Mutating a minibinder against a Mycobacterium tuberculosis PE PGRS family protein

Target sequence: MAVNPGGNIYVTNQGSNTVSVIDPATNTVTGSITDGNGPSGVAVSPVTGLVFVTNFDSNTVSVIDPNTNTVTGSIPVGTGAYGVAVNPGGNIYVTNQFSNTVSVIDPATNTVTGSPITVGTAPTGVAVNPVTGEVYVTNFAGDTVSVIS

Starting binder, 89 residues: VREIPAPMPVDGKFFSDGREQIRLMLEQFPDEISEEDKEELERAEHFEEFDRIMERIIEGMSEEKRKKAEMMRENFRIAVEKYEARLAQ

A model of the two together, with the target as the first chain:
């Protein structure tokens, strides 16, 4: 689940391959967006309002335009795309659970930039410290946290 | 990239938390896992029982989905082994 300040709330529905749109003024579902297979993580850029959804089964990240609530892009990433986090004013980070890597997405192009970053085994969670820009990745099977500077 | 150790689980919830995480990930395969299978996984009280149930479920999966499910199973086994090794120290 992810919130754009002053905007809609986006909730991934793993079983139906959709993203629900919730209007925070009414707390009602106002839309359903057909997404890739196995939507898992969702994050919203506080700068652009763009919504990024990881598709675990499809190995992609969907880009949703918050003004139309439609998928406008599909970004190939590593195997088992699971977690996603946005560095405000910076890149988007996606954990590839079965590739043991993090993909970095450049928000100016909505493409993967650089080589995947090797982390620990079975990365799942990802978070960004917006003050330092450091990225923290939990490695489910590796029993570690990777720190990406 | 640097690595730091994960926090040691508190109050002995390692298996139940790991089981729940695997169960949630399995919901990415809605047509492959029956409600009976989900209930059986939820009732498993230890890793060996859970692992046997996973093996049976995976054997029944389509080939397309089987590889990802096998990787999830292996990752949980690795996590359990590392946790048990830390307890032995």
């Amino acid at each position: 689940m992810a919130v754009n300040p002053g905007g809609n709330i986006y909730v991934t529905n793993q079983g139906s391959n959709t993203v629900s749109v919730i209007d925070p003024a009414t707390n009602t579902v106002t839309g359903s967006i057909t997404d890739g297979n196995g939507p898992s993580g969702v994050a919203v850029s506080p700068v652009t309002g763009l919504v990024f959804v990881t598709n675990f089964d499809s190995n992609t990240v969907s880009v949703i335009d918050p003004n139309t609530n439609t998928v406008t892009g599909s970004i190939p990433v590593g195997t088992g795309a699971y977690g996603v986090a946005v560095n405000p004013g910076g890149n988007i980070y996606v954990t590839n659970q079965f590739s043991n890597t993090v993909s970095v997405i450049d928000p100016a192009t909505n493409t993967v930039t650089g080589s995947p970053i090797t982390v620990g085994t079975a990365p799942t969670g990802v978070a960004v410290n917006p003050v330092t820009g450091e990225v923290y990745v939990t490695n489910f099977a590796g029993d570690t946290v990777s720190v990406i500077s | 990239v640097r690595e730091i150790p994960a926090p040691m689980p508190v109050d002995g919830k390692f298996f139940s938390d790991g089981r729940e995480q695997i169960r949630l990930m399995l919901e990415q395969f809605p047509d492959e896992i029956s409600e009976e299978d989900k209930e059986e996984l939820e009732r498993a009280e230890h890793f060996e029982e859970f692992d046997r149930i996973m093996e049976r479920i995976i054997e029944g999966m389509s080939e397309e989905k089987r590889k990802k499910a096998e990787m999830m199973r292996e990752n949980f086994r690795i996590a359990v082994e590392k946790y048990e090794a830390r307890l032995a120290q």

In the starting complex, the binder's first strand paired with the target strand running from D143 to V147. Binder helices 1 and 4 lay across a neighboring surface bearing the target's aromatic residues F56, Y82, F98 and F140. All structures and binding changes here were computed rather than measured. Each step mutated the current lead, initially the starting binder, and was compared with it.

Step 1 was F76M/A79P, in helix 4. F76 had rested against target F140, while A79 only grazed target F140 and A141. The variant was predicted to bind far worse and was dropped. No reliable pose emerged. Proline may have disrupted the helix, though the loss of the aromatic ring could also have mattered.

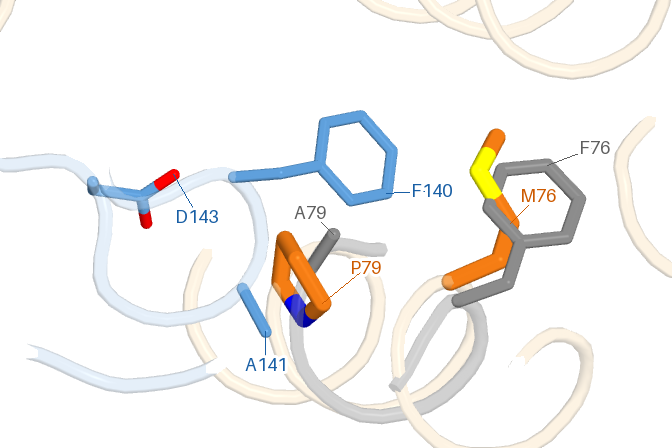
A79P and F76M near target F140, A141 and D143, with old side chains gray, new ones orange and target residues blue. Only one of the repeated predictions is pictured each time, with dashes for its possible hydrogen bonds; the discussion ignores those that don't recur across predictions.

Step 2 was I4V/M71Q. I4 had packed on target V145 and hydrogen-bonded to it through the backbone, and M71 had touched target F98. The variant showed essentially unchanged predicted binding and was not kept. Both new residues preserved those contacts, consistent with strand pairing that relied mainly on the backbone.

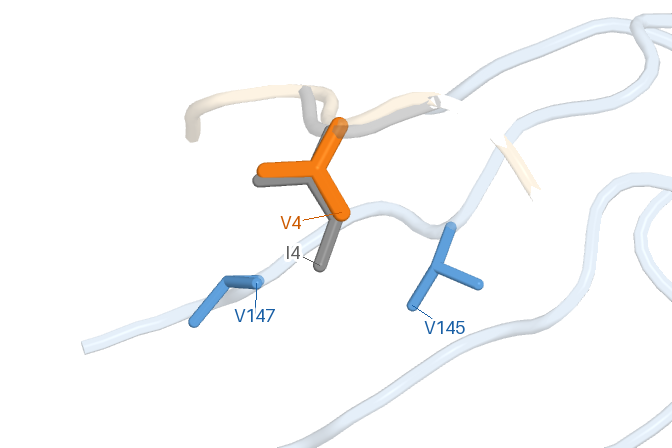
I4V beside target V145 and V147.

Step 3 was V1I/R86Q. V1, at the N terminus, had touched target I148, and R86 in helix 4 had formed a salt bridge with target D143. Bearing these mutations, the binder was expected to bind less strongly and was discarded. Its pose was uncertain, so losing a positive charge near D143 was only a possible explanation.

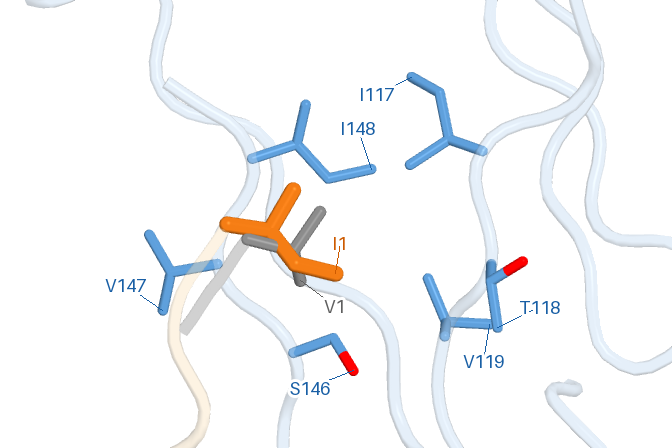
V1I near target S146, V147 and I148.

Step 4 was M25Q/Q28N, in helix 1. M25 had packed against target Y82 and Q97. Q28 had hydrogen-bonded to target Q14 and touched G38 and F56. Carrying the pair, the binder was modelled as binding better, and it became the current lead. Q25 stayed on Y82 and added a hydrogen bond to Q97, while the shorter N28 lay against Q14 and F56. These amides may have suited a patch that mixed rings with polar groups, but their contributions were not separated.

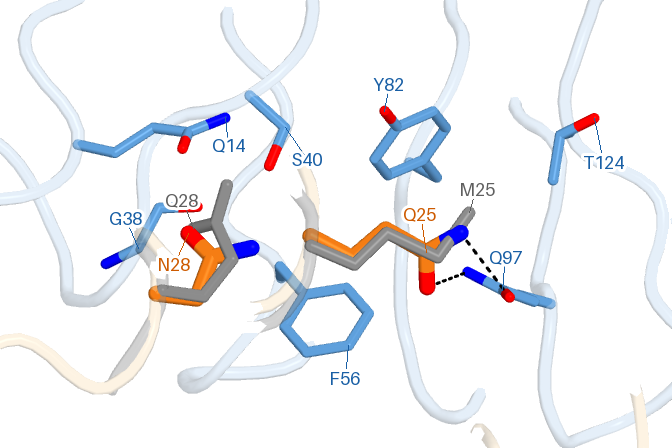
Q28N and M25Q among target Q14, F56, Y82 and Q97.

Step 5 was E64K/A79K, in helix 4. E64 had no persistent target contact, and A79 only grazed target F140 and A141. The prediction was for better binding, and this variant became the current lead. K79 packed along F140 and A141, hydrogen-bonded to the F140 backbone and formed a salt bridge with target D143. Lysine's long hydrocarbon stem and charged tip plausibly served both parts of that pocket. K64 made no lasting contact, although its charge could have contributed.

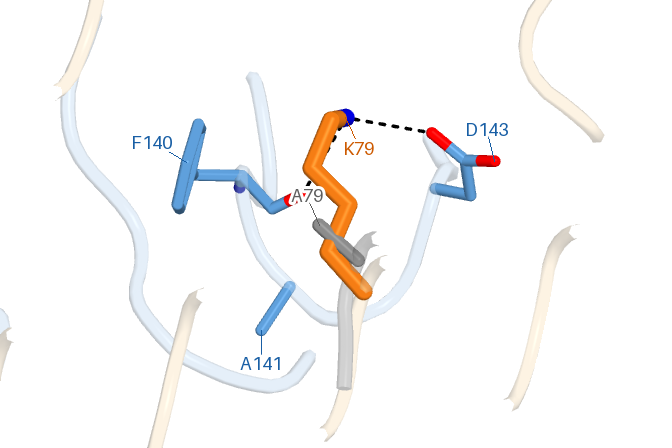
A79K beside target F140, A141 and D143.

Step 6 was P5R/M72T. P5, in the binder's strand, had brushed target D143 and T144, and M72 in helix 4 had packed on target F98. The variant showed about the same predicted binding and was set aside. R5 made no salt bridge with D143, and T72 scarcely reached F98, suggesting that close packing at position 72 was dispensable in this combination.

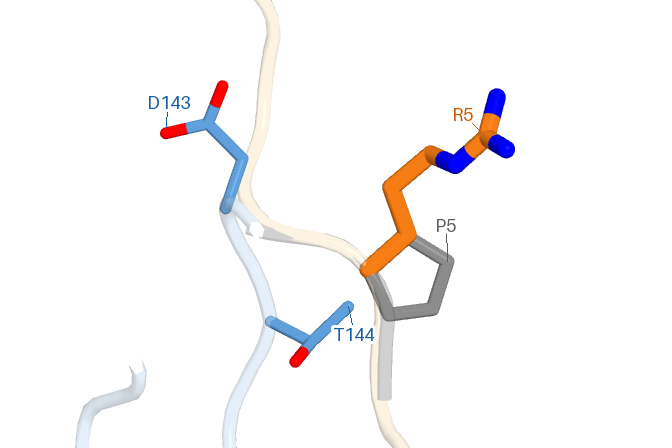
P5R near target D143 and T144.

Step 7 was K64R/K68L. K64 had no steady partner, whereas K68 had hydrogen-bonded to target N59 and the backbones of F56 and D57, and packed on F56 and F98. With these mutations, the binder was expected to bind with similar strength, and the lead stood. L68 retained only the F98 contact, but R64 gained a salt bridge and a backbone hydrogen bond to D57. Arginine may have compensated for the lysine's lost polar contacts.

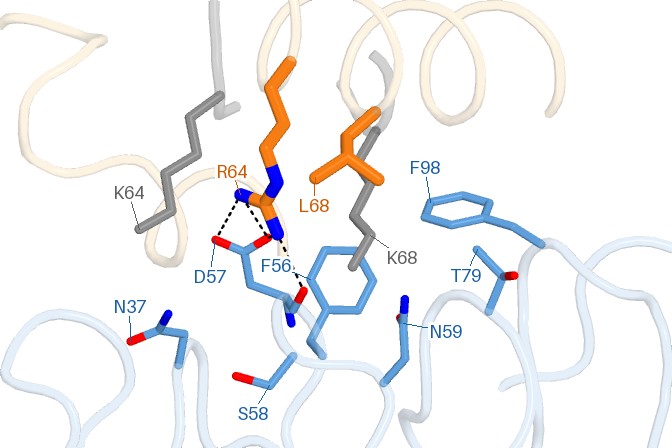
K68L and K64R near target F56, D57, N59 and F98.

Step 8 was A6M/N75D. A6, just past the strand, had lain against target D143 with a backbone hydrogen bond to it. N75 in helix 4 had touched target A122 and A141. Carrying both mutations, the binder was modelled as binding worse and was dropped. M6 kept its contacts and reached target T144, while D75 hydrogen-bonded to Q97 and packed on A122 and F140. Placing a negative charge against that largely nonpolar patch may have cost more than the new contacts returned.

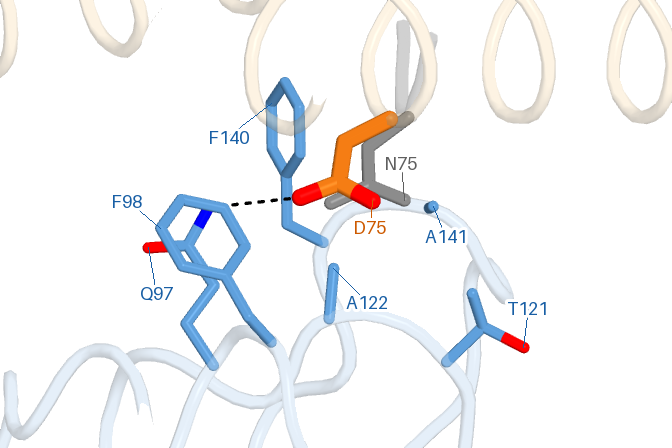
N75D among target Q97, A122, F140 and A141.

Step 9 was F29I/F76Y. F29, in the loop after helix 1, had packed on target F56, and F76 on target F140. The prediction was for worse binding, so neither mutation was kept. I29 had no steady contact and Y76 only skimmed F140. Weaker packing against either target ring could have accounted for the decline.

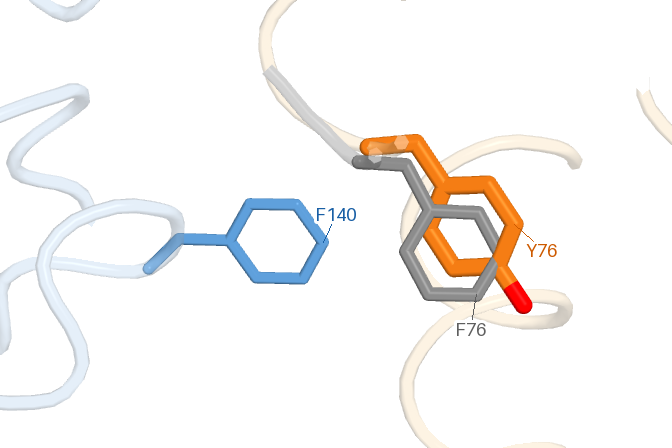
F76Y beside target F140.

Step 10 was G18A/E27H, in helix 1. G18 had made only glancing contact with target F140, as had E27 with target Q14. The variant showed little change in predicted binding and was not adopted. A18 and H27 remained just as peripheral, which probably explained the tolerance.

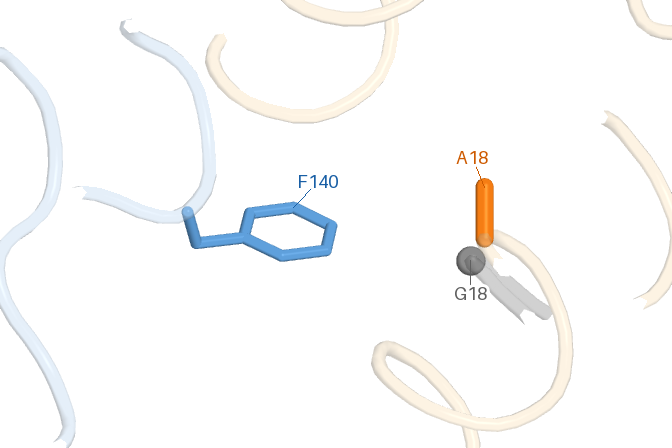
G18A near target F140.

Step 11 was K68L/K79I. K68 had supplied hydrogen bonds around target F56, D57 and N59, and K79 had engaged target F140, A141 and D143. Bearing these mutations, the binder was expected to bind far less strongly and was rejected. It could not be placed confidently on the target. K68L had been tolerated alongside K64R, so the likely problem was losing K79, losing K68 without that arginine, or both.

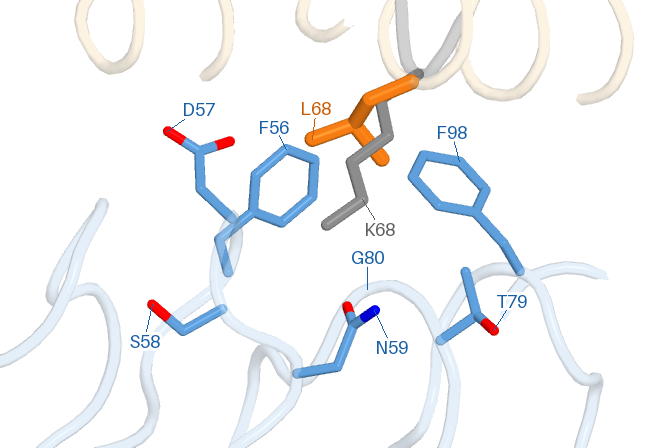
K68L laid onto the current lead's pose, near target F56, D57, N59 and F98.

Step 12 was I78R/K79A. I78 had packed on target A141, next to K79 and its bonds to target F140 and D143. Carrying this pair, the binder was modelled as binding worse than the current lead and was dropped. R78 still touched A141 and A79 touched F140, but the lysine's hydrogen bond and salt bridge were gone. That supported a role for K79 and suggested that a positive charge one position over could not replace it.

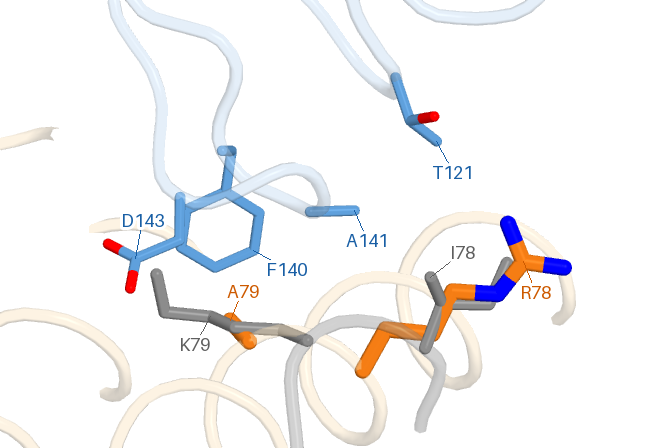
K79A and I78R near target F140, A141 and D143.

Step 13 was A6L/V10P. A6 had packed on target D143 and bonded to its backbone, while V10, in a loop, had no regular target contact. The prediction was for better binding, and the variant became the current lead. L6 kept the backbone bond and spread across target D143, T144 and V145. P10 stayed off the target but may have stiffened the loop. Leucine's wider packing was a plausible benefit, though methionine had also extended this contact in a variant that fared worse with N75D.

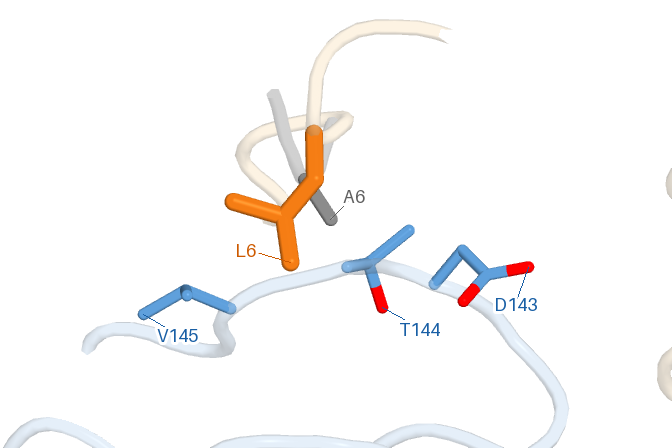
A6L beside target D143, T144 and V145.

Step 14 was Q21V/R86Y. Q21 in helix 1 had packed on target F140, and R86 now only brushed target D143. The variant showed greatly reduced predicted binding and was discarded. V21 still touched F140, and Y86 had no steady partner. These small contact changes did not explain so large a drop, although valine is a poorer helix former and a charge near D143 had again been removed.

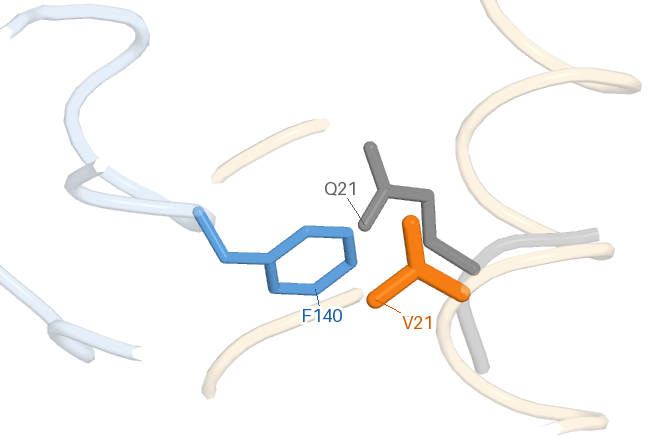
Q21V beside target F140.

Step 15 was F29V/K65H. F29 had rested on target F56, and K65 in helix 4 had formed a salt bridge with target D57. With these mutations, the binder was expected to bind less strongly, and the lead stood. H65 offered D57 a hydrogen bond in place of the salt bridge. V29, like isoleucine earlier, lost hold of F56, suggesting that the larger aromatic side chain was needed to reach it.

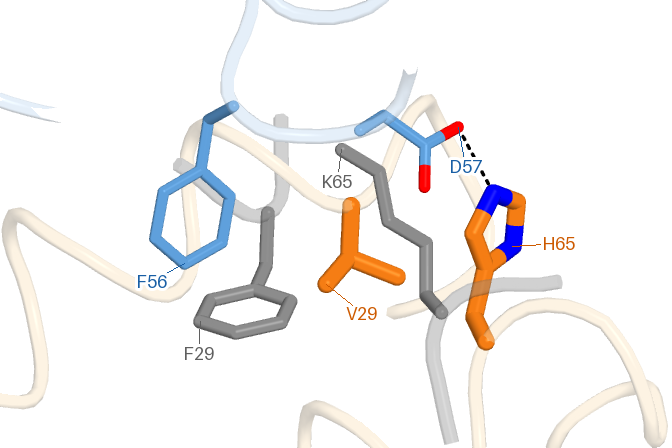
K65H and F29V near target F56 and D57.

Step 16 was G18K/N28Q, in helix 1. G18 had only skirted target F140, while N28 had hydrogen-bonded to target Q14 and packed on F56 and Y82. Carrying both, the binder was modelled as binding far worse and was rejected. Q28 touched the same residues but lacked the hydrogen bond. K18 packed on F140, while binder F76 lost its contact there. Lysine may have crowded a spot that had tolerated alanine, and asparagine may have fitted position 28 better, though glutamine had bonded to Q14 in the starting binder.

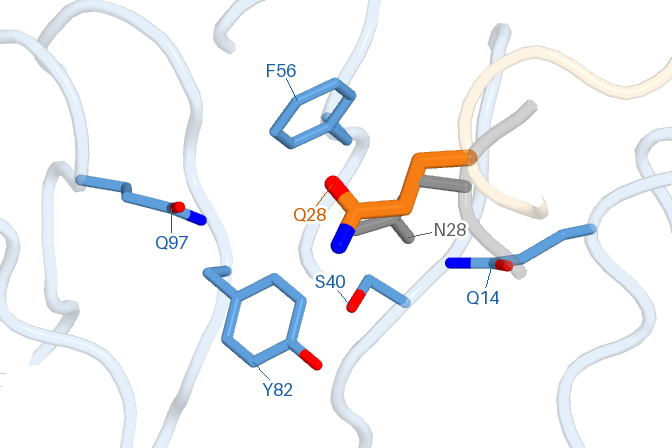
N28Q among target Q14, F56, Y82 and Q97.

The best design was the lead from step 13, carrying A6L/V10P/M25Q/Q28N/E64K/A79K. It was predicted to bind far better than the starting binder, with a confidently modelled interface.

Final sequence: VREIPLPMPPDGKFFSDGREQIRLQLENFPDEISEEDKEELERAEHFEEFDRIMERIIEGMSEKKRKKAEMMRENFRIKVEKYEARLAQ

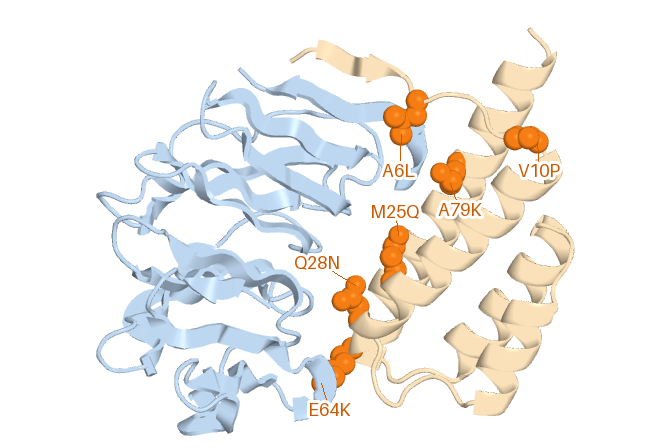
The whole final complex, with the target pale blue, the binder pale orange and side chains that differ from the start as orange spheres.

Because mutations came in pairs, the preferences at individual positions remained inferences. The predictions favored a binder whose residues 2, 4 and 6 paired through the backbone with target V147, V145 and D143, with leucine at 6 covering that strand. They favored phenylalanines at binder positions 29 and 76 against target F56 and F140, and a short amide at 28 beside target Q14. Positive side chains were preferred near the target's aspartates: lysine at 79 for D143 and the F140 backbone, and lysines at 65 and 68 around D57, where arginine at 64 appeared able to cover for 68. The changes to avoid, on the same evidence, were proline within helix 4, aspartate at 75, a bulky residue at 18, valine at 21, replacement of either phenylalanine, and removal of K79 or R86.